Nanobody variants against a bacterial DUF2442 domain-containing protein

Target, a DUF2442 domain-containing protein: MTISERLTDERVSDVRCTDDTLTVDLMDGRTISVPLAWFPRLATGTPAQRANWQPCAGGLGIHWPDLDEDLSTAGLLAGNPVPRAA

Starting nanobody (VHH, 126 residues): QVQLVESGGALVQPGGSLRLSCAASGFTSGIRVMRWYRQAPGKEREWVAAISIRRGITTYEDSVKGRFTISRDDARNTVYLQMNSLKPEDTAVYYCAALRPVPSDNPRGNHVIVHWGQGTQVTVSS

In silico complex, binder last:
């Protein structure tokens, strides 16, 4: 069985952060957790700054205005959305 | 273990309005998203609208945007679908669904348990 057969929807439904983990819920009911350290701008922010997020790109992106960080749900699902060095 | 009961389906004229309700009871812990689906005779069940439980983020299938509104009443564990400007092509059995993630180490392999209601019939006809 594939995710597409459940009518996948990769738009963000919720975002939560701990000191070491970023957790993202999707509108198809999936939950993704990745190390916060993968995203230095989030990792160096305060808990309040990390909690201040909003959907962007029609829900396919997550924006943190206080930290000037954007992530994509497709990148998170790929399992290693580290920014490129170039 | 969770029970979902839809109500509010009826026969209405084109251009009319209906409000569907989906009452959730039993074990509701861990449900992240509630959705409305519909199934017309001879067709596959299709997604209509979704609302996230914690943040209230809503999404809609393109053909219902601007006409349908999904909403939620936290105190009553109830989700609604307000349907305005109804068209004959909206005729279907409407189902409520509750989506609960299954824990997994692999994001691509994540599974979701879908709990279904029994459905309520909406008929839009002159």
């Amino acid at each position: 069985m594939t995710i597409s057969e459940r009518l996948t929807d990769e738009r963000v439904s919720d975002v939560r952060c701990t000191d070491d983990t970023l957790t993202v819920d999707l509108m198809d009911g999936r939950t993704i957790s990745v190390p916060l350290a993968w995203f230095p701008r989030l990792a160096t922010g305060t808990p309040a700054q990390r909690a201040n997020w909003q959907p962007c790109a029609g829900g396919l992106g997550i924006h943190w205005p206080d930290l000037d960080e954007d992530l994509s749900t497709a990148g998170l699902l790929a399992g290693n959305p580290v920014p490129r060095a170039a | 273990q969770v029970q979902l009961v839809e109500s509010g389906g009826a026969l209405v004229q084109p251009g009319g309005s209906l409000r569907l309700s989906c009452a959730a009871s039993g074990f509701t812990s861990g449900i992240r998203v509630m959705r409305w689906y519909r199934q017309a005779p001879g067709k596959e069940r299709e997604w209509v609208a979704a609302i996230s439980i914690r943040r209230g983020i809503t999404t809609y299938e393109d053909s219902v945007k601007g006409r349908f509104t999904i909403s939620r009443d936290d105190a009553r564990n109830t989700v609604y679908l307000q349907m305005n400007s109804l068209k004959p092509e909206d005729t279907a059995v409407y189902y409520c669904a509750a989506l609960r993630p299954v824990p997994s180490d692999n994001p691509r392999g994540n599974h979701v348990i879908v709990h279904w209601g029994q459905g309520t019939q909406v008929t839009v006809s002159s």

The site centred on the target's M27–D28 loop and the strands carrying S13–R16 and G29–P35. In the starting design, the binder's CDR1 met target L7, D25, M27 and D28, its CDR2 lay over target S13, D14 and M27, and its CDR3 ran along target D28–T31. Residues are numbered sequentially along each chain, not by an antibody scheme.

None of these binders was made or assayed; all structures and outcomes were computed. Each variant was built from, and compared with, the best design up to that point, called the reference.

S52T added a methyl group to a CDR2 serine that rested against target S13 and M27. The mutation was predicted to hurt binding badly. No reliable bound structure emerged, so the threonine's contacts were unknown. The serine probably occupied a space too tight for a branched side chain.

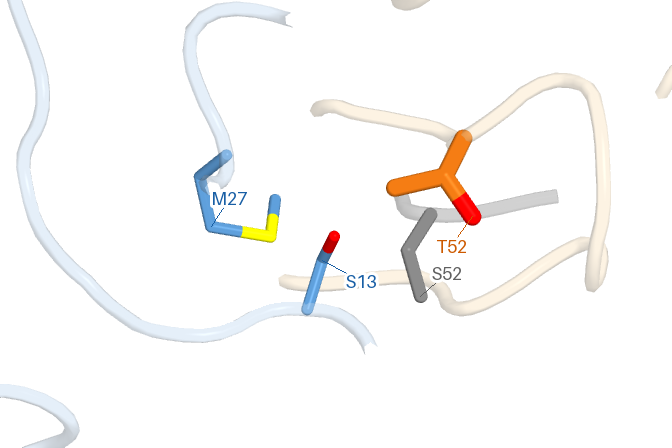
Binder mutation S52T beside target S13 and M27, with the old side chain in gray, the new one in orange and target residues in blue. The close-ups each come from a single predicted structure, whose polar contacts are dashed; the description keeps to bonds found in a majority of the models.

P101S+N110F changed CDR3, where P101 grazed target G29 and T31, while N110 lay against target R30 and hydrogen-bonded to the T31 backbone. Once both mutations were introduced, the modelled interaction weakened sharply, and the binder could not be placed with confidence. Losing the proline's rigidity or exchanging a hydrogen-bonding amide for a bulky ring could each have been responsible.

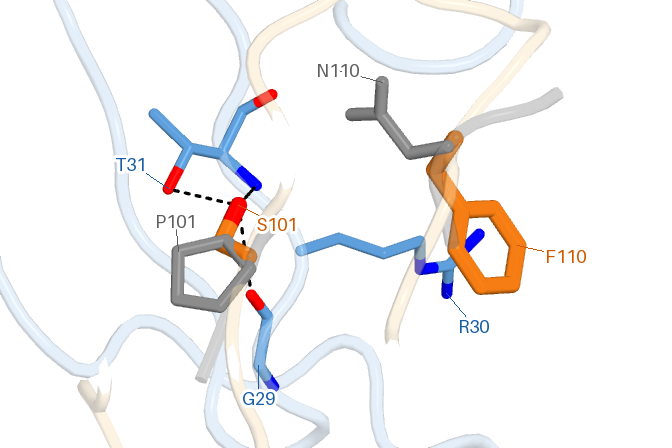
Binder mutations P101S and N110F with target G29, R30 and T31.

R100H replaced a CDR3 arginine that only brushed target G29. With this mutation, the binder was expected to bind less tightly. The histidine made no consistent contact with the target, and the loss of so marginal an interaction did not readily explain the decline.

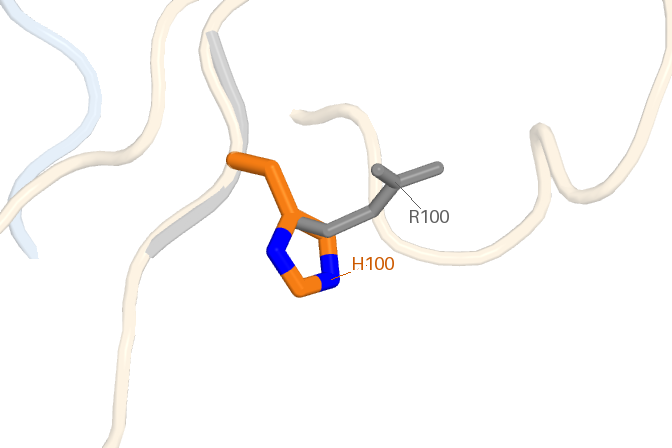
Binder mutation R100H, with no target residue near enough to be drawn.

I57F+I113K altered CDR2 I57, which lay against target S13 and M27, and CDR3 I113, which had no lasting target contact. The pair made the binder stick more tightly in the prediction, and this variant became the reference. F57 kept target S13 and traded M27 for W53 and P55, both natural partners for an aromatic ring. K113 stayed off the target, but this comparison could not assign the gain to either mutation.

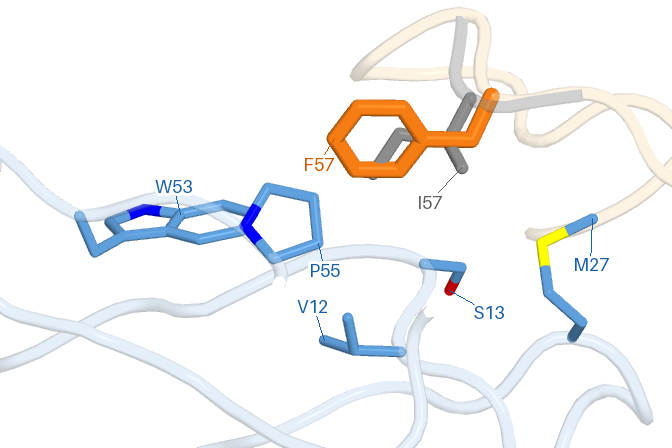
Binder mutation I57F among target S13, M27, W53 and P55.

N110S+V114I shortened the CDR3 residue that hydrogen-bonded to the target's T31 backbone and enlarged one that had no regular partner. Following these mutations, predicted binding tightened, and both were carried forward. S110 kept a bond to the target's T31 backbone and added a backbone-to-backbone one, while I114 reached target S4. Binder R108 lost a hydrogen bond to the backbone of target A78. Closer pairing with the target strand, the added packing, or both may have outweighed that loss.

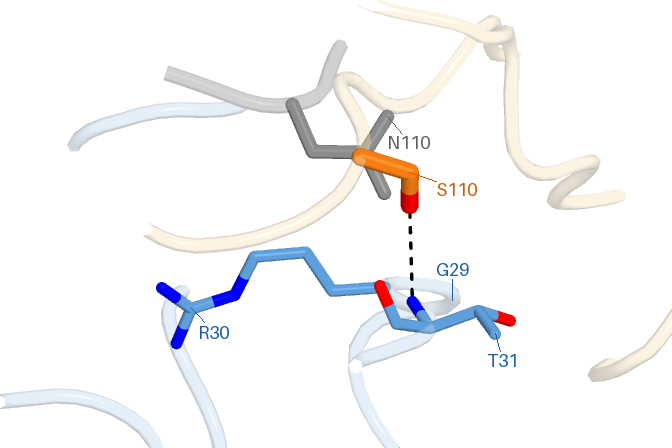
Binder mutation N110S alongside target G29, R30 and T31.

L99Q put a polar amide in place of the CDR3 leucine that covered target D28 and G29. The variant was predicted to bind far more weakly than the reference and gave no dependable pose. Leucine presumably provided a snug nonpolar fit over this turn, where glutamine would be costly to bury without hydrogen-bond partners.

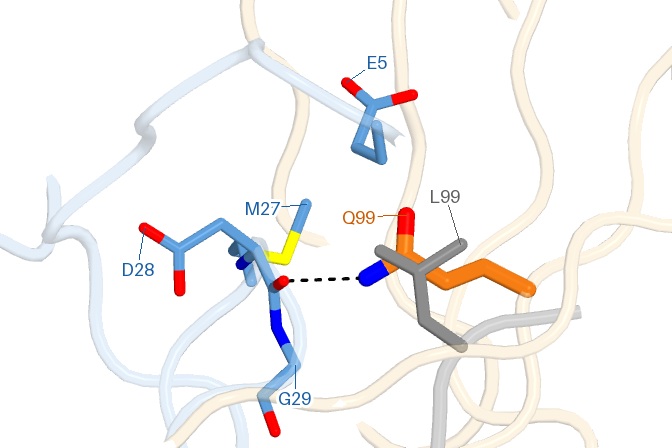
Binder mutation L99Q with target E5, M27, D28 and G29.

R108Y exchanged a CDR3 arginine in glancing contact with target L77 for tyrosine. The mutation helped predicted binding, and the variant became the reference. Y108 settled against target S33, V34 and W38, and its backbone hydrogen-bonded to that of S33. The ring likely suited the nonpolar valine and tryptophan better than a charged side chain did, and may have helped CDR3 pair farther along the target strand.

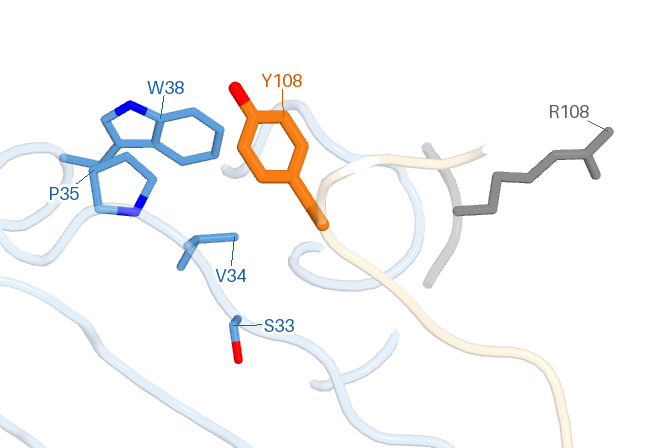
Binder mutation R108Y near target S33, V34, P35 and W38, with the old binder laid onto the new pose.

R54H+T58S changed CDR2. R54 formed a salt bridge with target D14 but also sat near the like-charged target R16, while T58 had no stable target contact. Once the pair was introduced, the modelled interaction stayed about as strong, and the reference was retained. H54 only skimmed target D14, and hydrogen bonds from binder R32 to target T31 and from binder T59 to target D9 disappeared. Relief of the repulsion may have offset these losses.

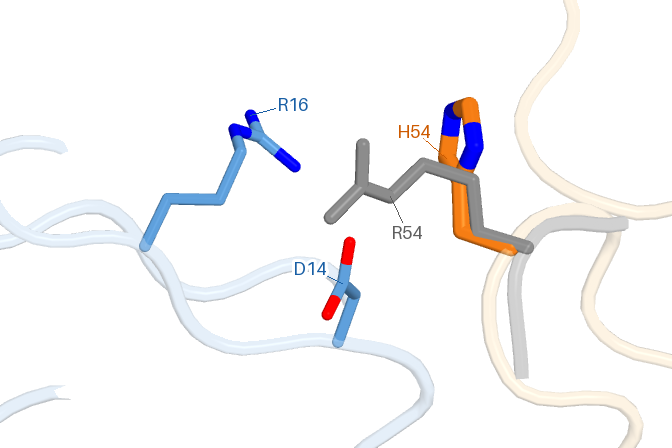
Binder mutation R54H facing target D14 and R16.

G109V gave a side chain to a CDR3 glycine that lightly touched target T31 and I32. With valine there, the binder was expected to bind more tightly, and the mutation was kept. V109 rested against target L77, although binder T59 lost its hydrogen bond to target D9. The gain plausibly came from burying nonpolar surface, perhaps helped by a less flexible loop.

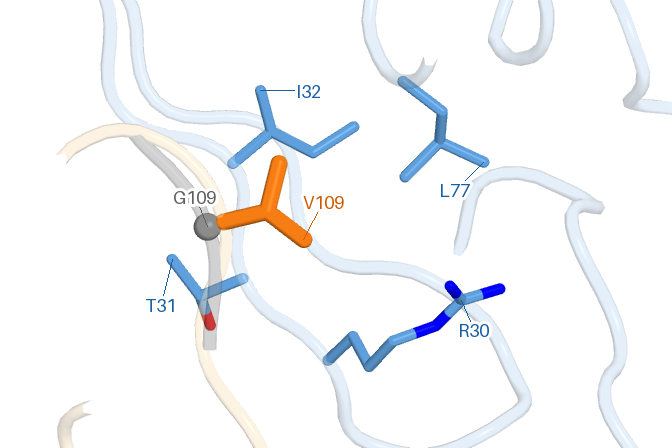
Binder mutation G109V with target R30, T31, I32 and L77.

F57I restored the original isoleucine in place of the ring that contacted target S13, W53 and P55. Put simply, the binder was predicted to stick much as before, and the reference kept F57. I57 returned to target S13 and M27, so the two packing arrangements appeared comparable. This cautioned against crediting phenylalanine alone for the earlier gain from I57F+I113K, though the binder had changed in between.

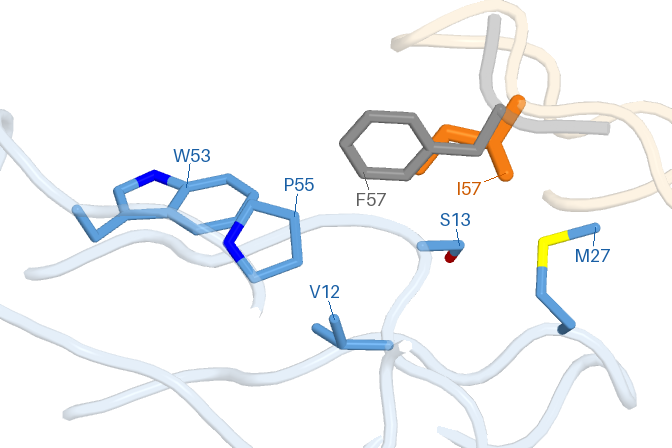
Binder mutation F57I among target S13, M27, W53 and P55.

Y108F removed the hydroxyl from the residue that lay against target V34 and W38 and paired with the S33 backbone. Following the mutation, computed binding was about as tight as that of the reference, which remained in place. F108 preserved all of these contacts, suggesting that the hydroxyl contributed little.

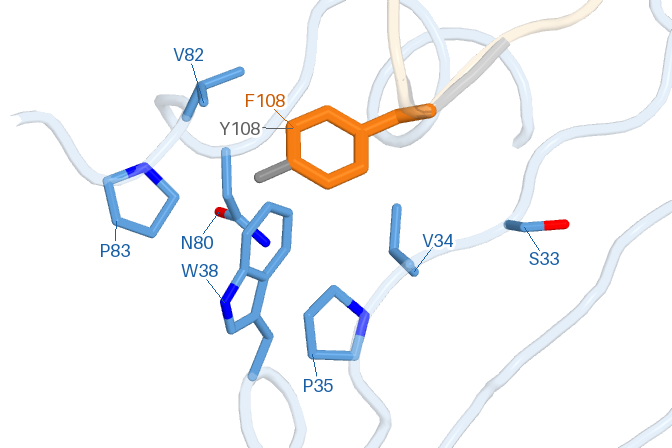
Binder mutation Y108F with target residues including S33, V34, P35 and W38.

R100T put a short, neutral side chain in place of the arginine at the fringe of target G29. The variant showed predicted binding on par with the reference and was not adopted. T100 touched target G29 just as faintly, and binder R32 lost its hydrogen bond to target T31. Neither arginine's length nor its charge seemed necessary here.

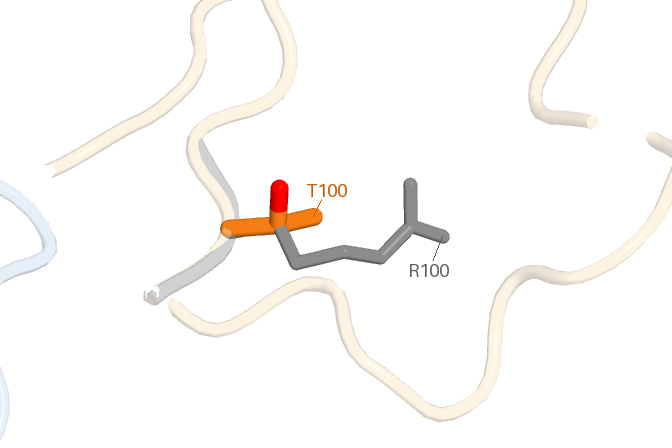
Binder mutation R100T, with no target residue within drawing range.

S52L placed a larger, nonpolar residue where serine met target S13 and M27. It hurt predicted binding severely. L52 still contacted both, but binder V33 lost target M27, and binder F57 lost target S13 and W53. A new hydrogen bond from binder R55 to the target's S13 backbone and a contact between binder Y108 and target P35 did not compensate. Leucine probably wedged its neighbours off the surface, consistent with the crowding inferred for threonine.

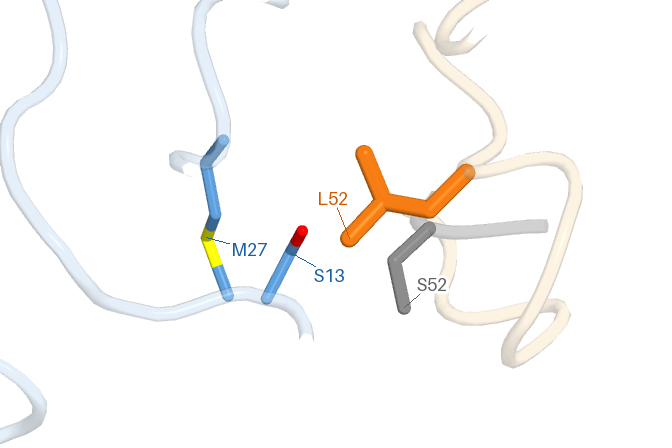
Binder mutation S52L beside target S13 and M27.

R54K+V109M changed the arginine that bridged to target D14 near R16 and the valine that contacted target L77. Once both were in place, the modelled interaction weakened. K54 kept the salt bridge without the close approach to target R16, and M109 touched target R30 as well as L77. Binder R55 also gained a salt bridge to target D14, and binder T59 a hydrogen bond to target D9. These seemingly favorable contacts did not explain the result, and neither mutation was examined alone.

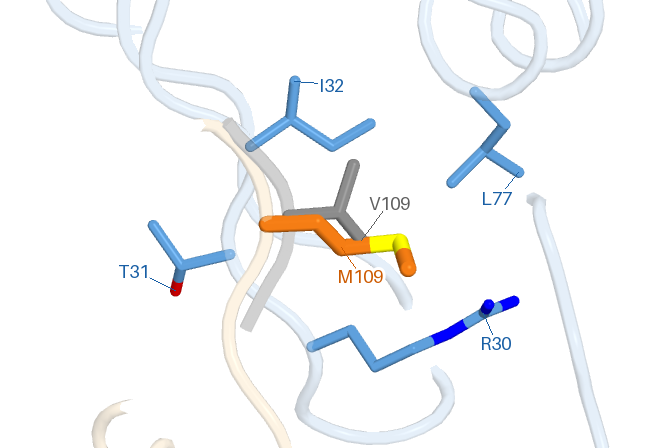
Binder mutation V109M with target R30, T31, I32 and L77.

Y108M+S110A replaced the ring lying against target V34 and W38 and the serine bonded to the target's T31 backbone. With this pair, the binder was expected to bind far less tightly. Both positions kept their backbone-to-backbone bonds, but M108 held target W38 without V34, A110 lacked the serine's additional hydrogen bond, and binder P101 came away from target T31. Backbone pairing alone thus seemed insufficient, although the damage could not be apportioned between the mutations.

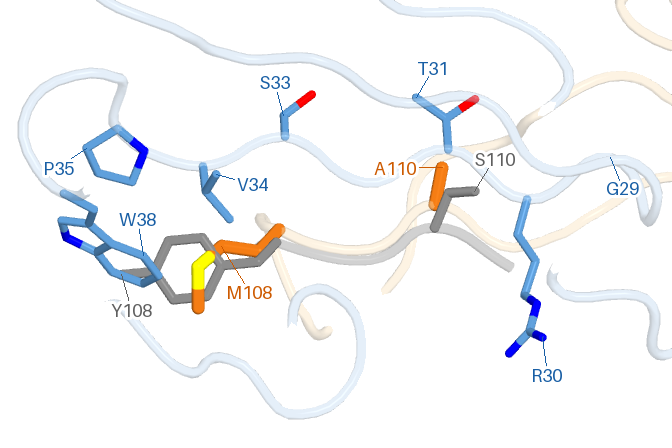
Binder mutations Y108M and S110A with target residues including T31, S33, V34 and W38.

R100Y introduced an aromatic ring where arginine made passing contact with target G29. In the prediction, the binder stuck about as well as before, and the reference stood. Y100 likewise only grazed target G29, while binder T59 gained a hydrogen bond to target D9 and binder R32 lost one to target T31. Since both threonine and tyrosine were tolerated, neither size nor lost charge accounted for the histidine result in the starting design.

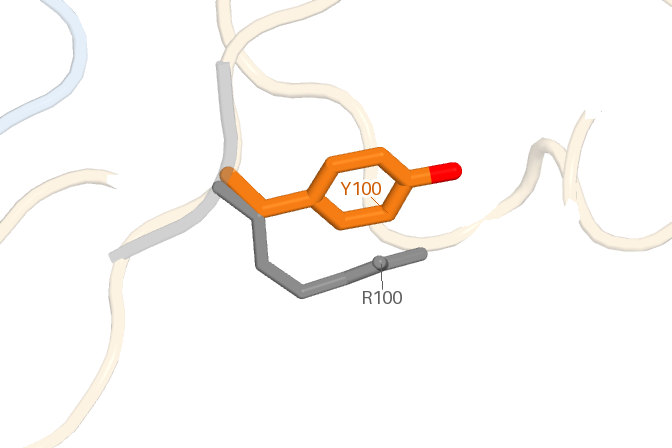
Binder mutation R100Y, with no target residue close enough to appear.

R35N+Y108E changed CDR1 R35, which hydrogen-bonded to the backbones of target L7 and M27 and lay against D28, together with the tyrosine on target V34 and W38. The variant was predicted to bind much more weakly than the reference. N35 merely brushed target R6, and E108 kept target V34 and the S33 backbone bond but lost W38. Binder L99 also lost target D28, and binder R32 its bond to target T31. Asparagine was probably too short to replace arginine, and glutamate ill suited to a nonpolar patch, but their effects were not separated.

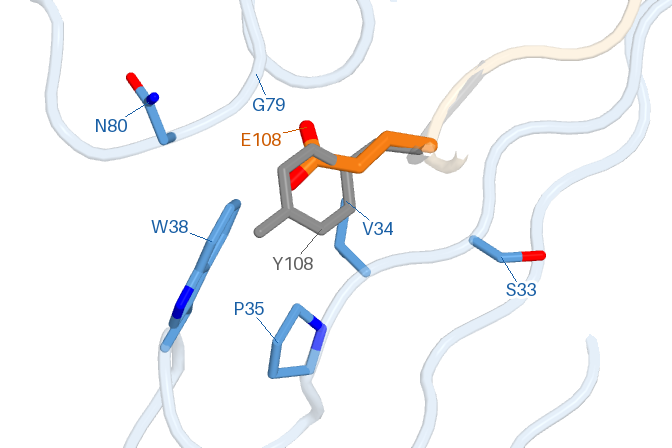
Binder mutation Y108E with target residues including S33, V34, P35 and W38.

The best design overall was the reference established by G109V, carrying I57F+R108Y+G109V+N110S+I113K+V114I. It was predicted to bind far better than the starting nanobody, and its interface was modelled with confidence.

Final sequence: QVQLVESGGALVQPGGSLRLSCAASGFTSGIRVMRWYRQAPGKEREWVAAISIRRGFTTYEDSVKGRFTISRDDARNTVYLQMNSLKPEDTAVYYCAALRPVPSDNPYVSHVKIHWGQGTQVTVSS

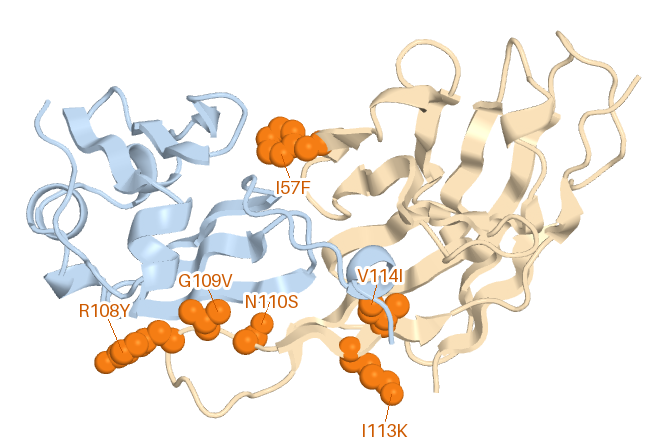
The whole final complex, with the target in pale blue, the binder in pale orange and side chains that differ from the start as orange spheres.

Taken together, the predictions favored a CDR3 that paired with the target backbone at T31 and S33 and supported that pairing with suitable side chains. These were tyrosine or phenylalanine at binder position 108 against target V34 and W38, valine at 109 against target L77, and probably a small hydrogen-bonding residue such as serine at 110. Around the target's M27–G29 turn, they favored a small serine at binder position 52, a nonpolar leucine at 99 and, on evidence from a paired mutation only, a long arginine at 35 to reach the target backbone.

There was more freedom at binder position 57, which accepted isoleucine or phenylalanine, at 100, which accepted arginine, threonine or tyrosine, and at 54, where the salt bridge to target D14 appeared dispensable. The predictions argued most directly against extra bulk at 52, glutamine at 99 and, less strongly, histidine at 100. They also disfavored R54K+V109M and every combination that removed the ring at 108 or the hydrogen-bonding side chain at 110.